Editing a nanobody against a SixA phosphatase family protein

The target, a SixA phosphatase family protein from Thermoproteaceae (possibly one domain of it): MAEVLHSGKARARQTAEIFSRRLGAPVRKVDGLAPNDDPRIWASRAEALAADVMLVGHLPHLSRLASLLLVGDPQREVVKFRYSGVARLERGEAGWRLAWYVTPDIAP

The starting nanobody, numbered like the target sequentially along its chain: QVQLVESGGGLVQAGGSLRLSCAASGFTVENYYMAWYRQAPGKEREWVAAINSINGYTKYADSVKGRFTISRDNAKNTVYLQMNSLKPEDTAVYYCYVLLETDYWGQGTQVTVSA

In silico complex, binder last:
Amino acid sequence: MAEVLHSGKARARQTAEIFSRRLGAPVRKVDGLAPNDDPRIWASRAEALAADVMLVGHLPHLSRLASLLLVGDPQREVVKFRYSGVARLERGEAGWRLAWYVTPDIAP
Amino acid sequence: QVQLVESGGGLVQAGGSLRLSCAASGFTVENYYMAWYRQAPGKEREWVAAINSINGYTKYADSVKGRFTISRDNAKNTVYLQMNSLKPEDTAVYYCYVLLETDYWGQGTQVTVSA
């Protein structure tokens, strides 16, 4: 994981800082991850990145972004995000695919 | 202020080579994701190549793999695109790009590949 990028909002920044420490990856604020931002902004950026990044954002934007990448329609939900859920999407020759999805396992 | 200044474009015959340069100011190229995009007449702007900010890992669009190489010179704060085995289909305006807090684009440099 090369970087953790976040919206700048307090909850996203705090979550991003936790992942940054766990992953040993730098963290920074970027635009385009706010709850109602156009998902095409990050869909376009994701096509160009040379390394793995973690995006820490908000609903409904993250759901719309995942849908846009996976099926080409931001309104067709294909990943149901839950509290602190993490989805890994990978770009292959045929397009984006969901590699895995995990929800938080809060085992004491 | 952030500036990206491309140079090195021009007219070249098919099979030839060009090297594009993107001189950056206002940030350090080593620390950020940088890329080249291109836009041919009547087409949408498309990604060509990218270089990772941390480990220098590179990635290429399928249409240019094996022919184009992105690199950087951190001492000169400059990113390059070496374009070999050029084809008429590579004719486009080439743009340097960086993702800071948002997108920043250069003004572009024209590459024309004649048959």

The site comprised the target's strand residues R28 and K29, loop residues V30 and D31, a helix bearing W42, R45 and A48, and the following loop, L49 to A51. All structures and binding changes were computed, not measured.

At the start, the binder's CDR3 lay against target R28, D31, W42 and R45. CDR1 reached target E3, R28, L49 and V53, CDR2 met target A2, A50 and A51, and framework W47 rested on target A48.

In the first step, the binder bearing N52->Y in CDR2 was predicted to bind far less strongly. The asparagine had rested against target A51, whereas the variant could not be placed reliably on the target. A tyrosine ring may have been too bulky there.

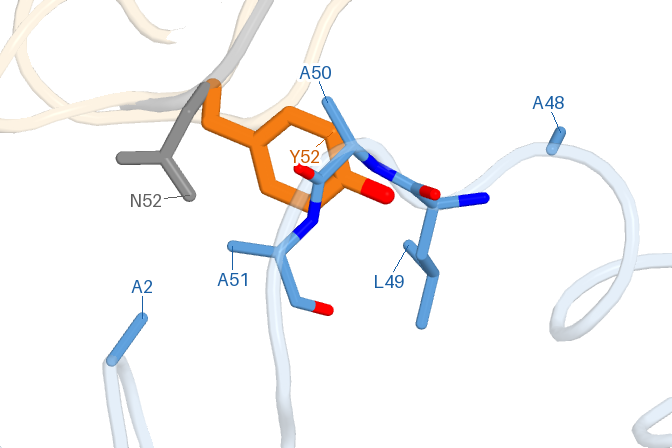
N52->Y laid onto the earlier pose near target A48 to A51, with the old side chain gray, the new one orange and target residues blue. In every panel, a dashed line is a polar contact in that particular model; a bond that most other predictions lack is treated as absent in the text.

With Y32->E in CDR1, the predicted interface was far worse than that of the running best. The tyrosine had lain against target R28, and glutamate gave no dependable pose. Although an acid can pair with arginine, this position may have preferred an uncharged, largely nonpolar side chain.

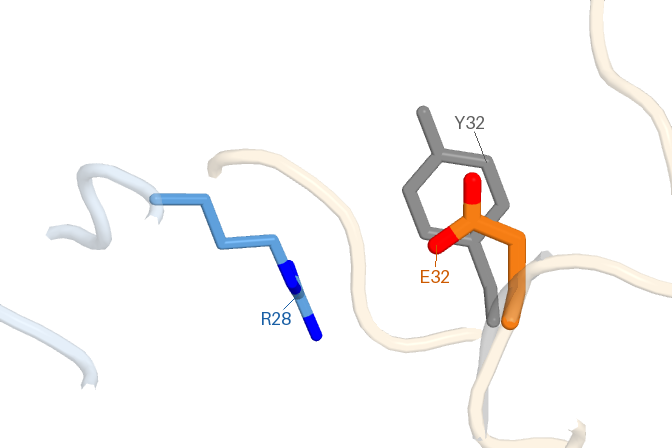
Y32->E laid onto the earlier pose beside target R28.

The modelling indicated that L99->G in CDR3 greatly weakened the interface. Leucine had packed against target W42 and R45 while its backbone hydrogen-bonded to target R28. The variant's placement was uncertain, plausibly because glycine removed the packing surface and loosened the loop.

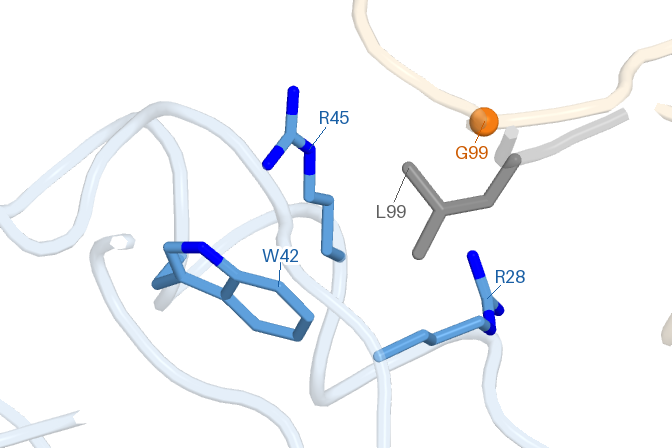
L99->G laid onto the earlier pose with target R28, W42 and R45.

D103->V, also in CDR3, was predicted to underperform the running best by a wide margin. Aspartate had formed a salt bridge with target R45, which valine cannot do. No reliable complex emerged, suggesting that the charge pair mattered.

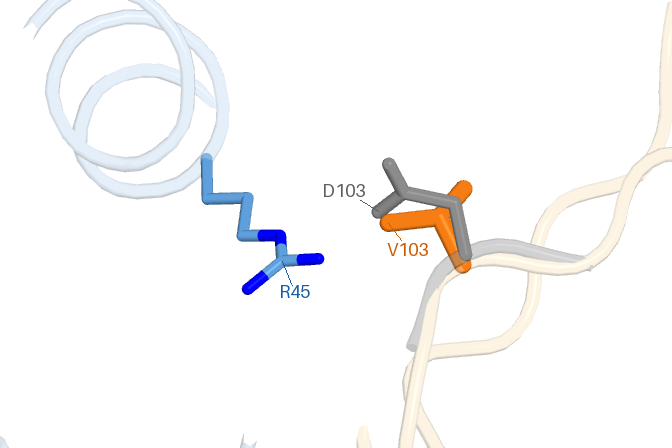
D103->V laid onto the earlier pose beside target R45.

For N52->D, the computed consequence was a large loss in binding. Asparagine's contact with target A51 gave way to an uncertain pose. Since the two side chains are nearly the same size, the likelier difficulty was a negative charge at this spot beside the target's alanines.

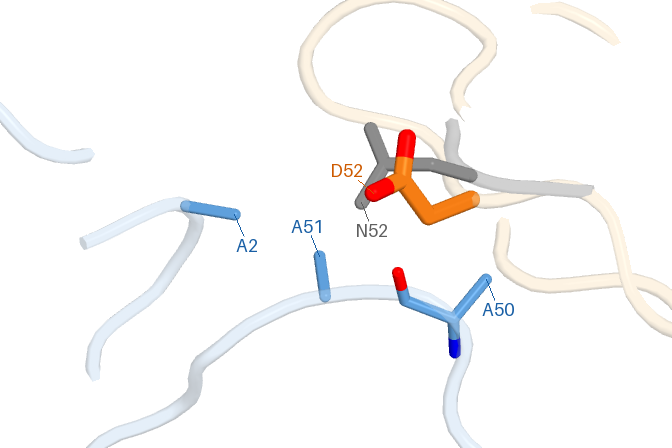
N52->D laid onto the earlier pose with target A2, A50 and A51.

Bearing T102->P in CDR3, the binder was expected to bind much more weakly. Threonine had hydrogen-bonded to target D31, and the variant had no trustworthy placement. Proline lacks both a hydroxyl and a backbone NH, and may also have distorted the loop. The starting design remained the running best.

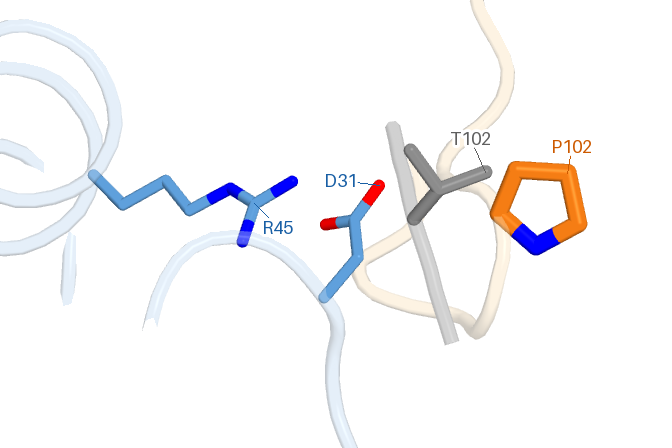
T102->P laid onto the earlier pose with target D31 and R45.

With Y33->E in CDR1, the predicted interface was better than that of the running best. Tyrosine had touched target E3, L49 and V53; glutamate lay against target L49 and A50 and hydrogen-bonded to the latter's backbone. A carboxylate suits exposed backbone NH groups, which may explain the gain. Elsewhere, binder K59 gained a hydrogen bond to the backbone of target L49, and binder E101 gained packing and a salt bridge with target K29. The edit was carried forward.

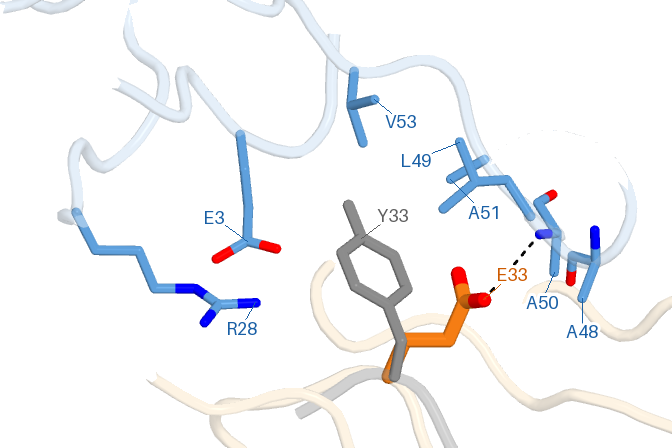
Y33->E with target E3, L49, A50, A51 and V53.

According to the model, Y57->I in CDR2 left the interface about as strong. Both residues only grazed target A50, so there seemed little to gain or lose. Tyrosine stayed.

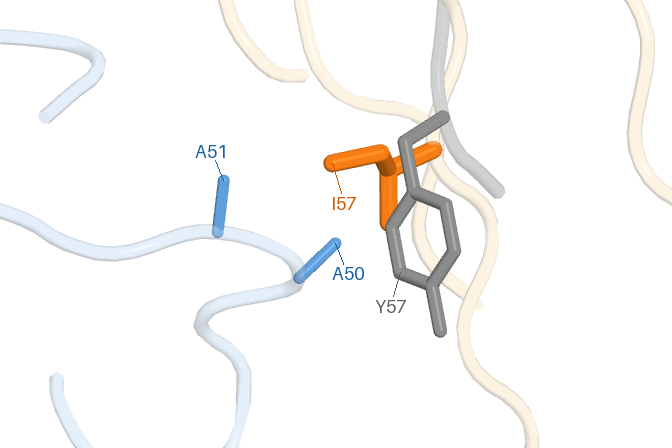
Y57->I beside target A50 and A51.

A50->T, in the binder's CDR2, was predicted to outperform the running best. The alanine had scarcely reached target A48 and A50. Threonine hydrogen-bonded to the backbone of target A48 and packed against target A50, while binder E33 gained a bond to the backbone of target A51. A hydroxyl and a methyl group apparently suited this mix of backbone and small nonpolar side chains. The edit joined Y33->E in the running best.

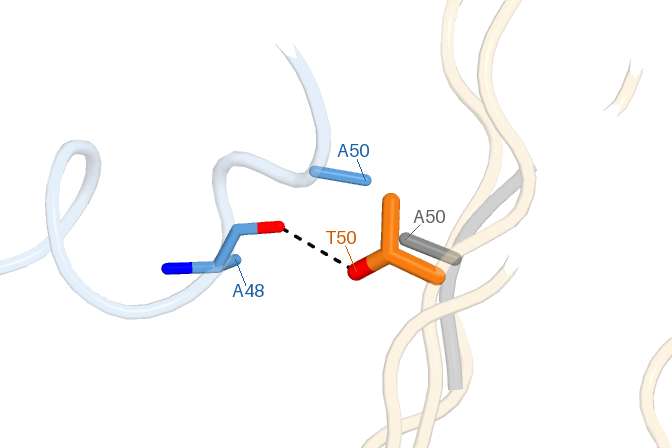
Binder A50->T with target A48 and A50.

For N52->A, the computed consequence was a gain in binding. By now the asparagine only brushed target A50 and A51, as did alanine, so the contacts did not explain the result. Taken with tyrosine and aspartate, it suggested a preference for a small, uncharged residue. This edit was also kept.

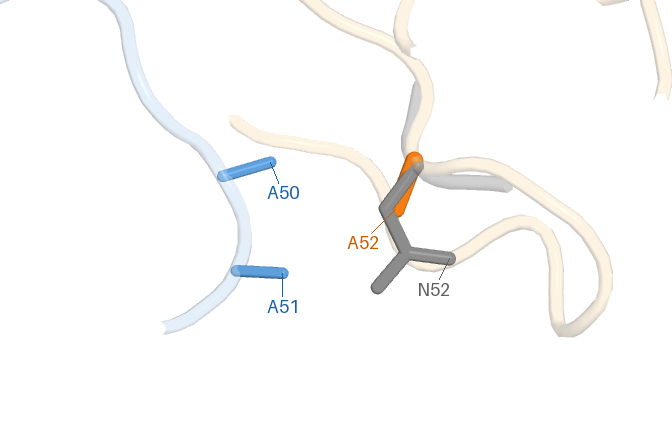
N52->A beside target A50 and A51.

Bearing L99->F, the binder was predicted to bind far less strongly than the running best. Phenylalanine kept leucine's backbone bond to target R28 and its packing against target V30, W42 and R45. Binder Y37 gained contact with target A48, but binder E101 lost its packing and salt bridge with target K29. The larger ring may have shifted CDR3, and the edit was dropped.

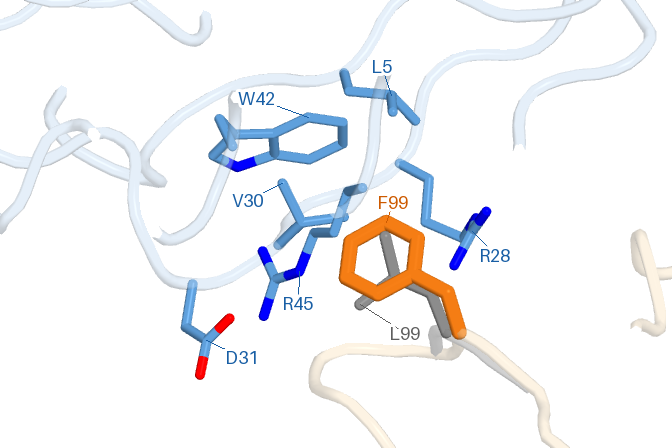
L99->F among target R28, V30, W42 and R45.

When Y57->I was tried on the updated running best, the predicted interface was about equal. Tyrosine now packed against target A50 and isoleucine barely reached it, suggesting that this contact contributed little. The edit was not kept.

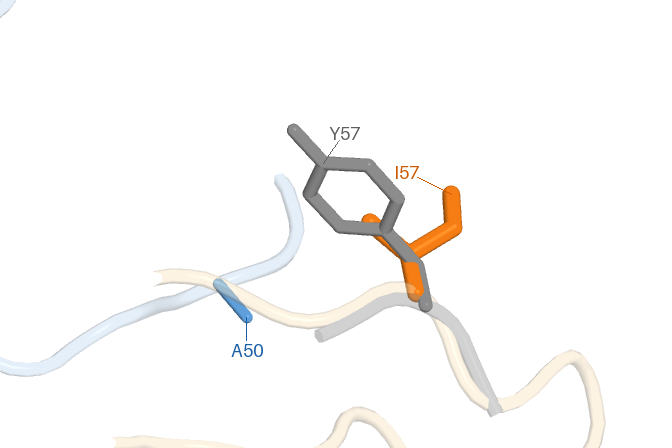
Y57->I beside target A50.

The modelling indicated that N55->G in CDR2 left binding essentially unchanged. Neither residue made a persistent contact with the target, consistent with a position outside the interface. Asparagine stayed.

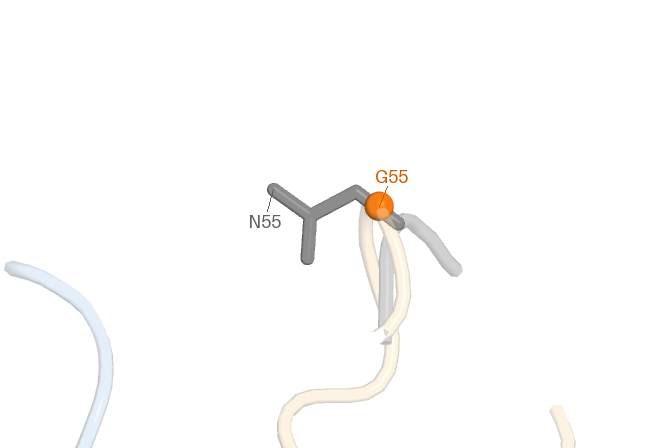
N55->G, with no target residue near enough to draw.

Y57->F was predicted roughly to match the running best, which stayed as it was. Either ring rested on target A50, so the tyrosine hydroxyl appeared dispensable.

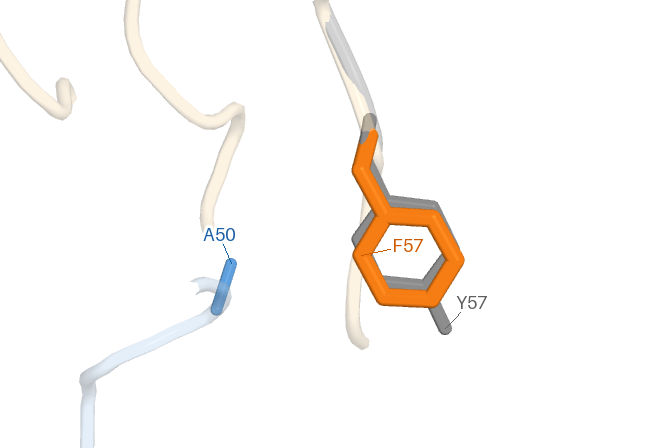
Y57->F beside target A50.

For L99->I, the computed consequence was a loss in binding. Isoleucine retained the backbone bond to target R28 and contact with target W42 and R45, but no longer packed against target V30. Binder Y37 gained contact with target A48. As the two residues are isomers, shape was the probable cause, with branching next to the backbone fitting less well. Leucine was retained.

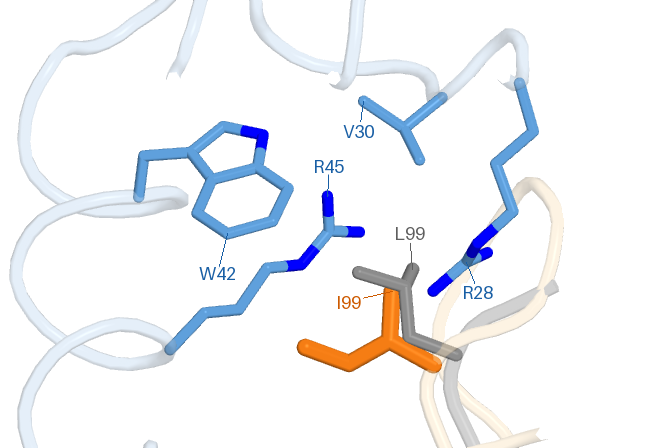
L99->I among target R28, V30, W42 and R45.

Bearing L99->Y, the binder was expected to bind far less strongly. Tyrosine kept the backbone bond and packed against target R28, V30 and W42, but gave up leucine's contact with target R45. As with phenylalanine, binder E101 lost its packing and salt bridge with target K29, again suggesting that a ring displaced the loop. The edit was discarded.

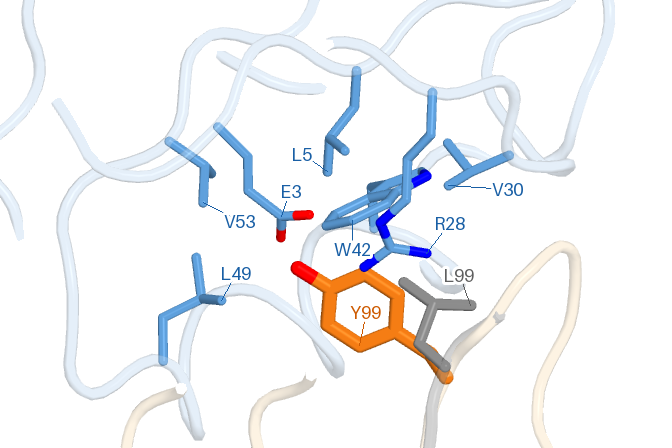
L99->Y with target R28, V30, W42, L49 and V53.

With Y32->L, the predicted interface was about equal to that of the running best. Leucine only skimmed target R28, where tyrosine had packed, so close contact there seemed unnecessary. The earlier loss with glutamate therefore more likely reflected its charge or polarity than the missing ring. Tyrosine stayed.

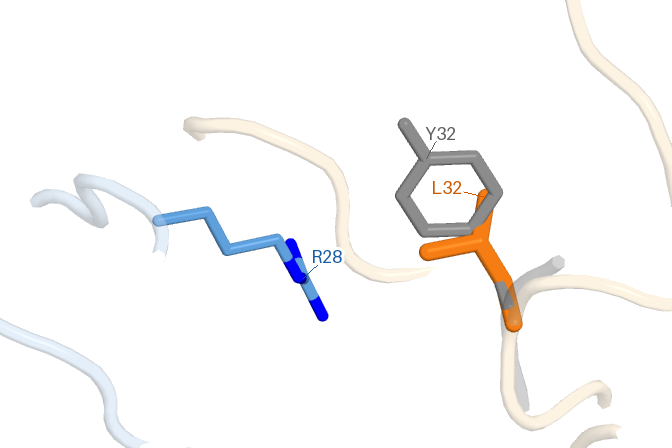
Y32->L beside target R28.

The overall best design carried Y33->E/A50->T/N52->A. It had a confidently modelled interface and was predicted to bind far better than the start.

Its sequence: QVQLVESGGGLVQAGGSLRLSCAASGFTVENYEMAWYRQAPGKEREWVATIASINGYTKYADSVKGRFTISRDNAKNTVYLQMNSLKPEDTAVYYCYVLLETDYWGQGTQVTVSA

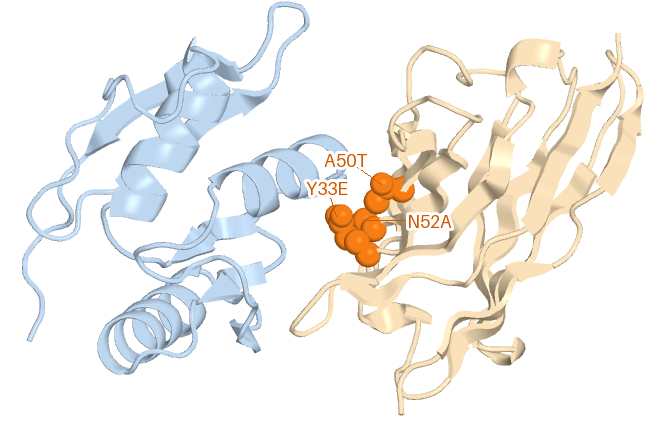
The whole final complex, with the target pale blue, the binder pale orange and the side chains of Y33->E/A50->T/N52->A as orange spheres.

Against this target, the predictions favored a binder that held two neighboring patches. On the first, CDR3 bonded to target R28 through the backbones of L99 and L100, and to target D31 through T102 and the backbone of E101. The binder's acids E101 and D103 paired with target K29 and R45, respectively. Position 99 did best with leucine against target V30, W42 and R45, since smaller, differently branched and aromatic replacements all fared worse.

On the second patch, target A48 to A51, the predictions favored side chains that could hydrogen-bond to exposed backbone. The binder supplied glutamate at 33, threonine at 50 and lysine at 59, with W47 packing alongside and a small, uncharged residue at 52. Binder positions 55 and 57 tolerated the edits tried, and 32 accepted leucine as well as tyrosine. The predictions argued against an acid at 32 or 52, a bulky ring at 52 or 99, glycine or isoleucine at 99, proline at 102, and trading the acid at 103 for valine.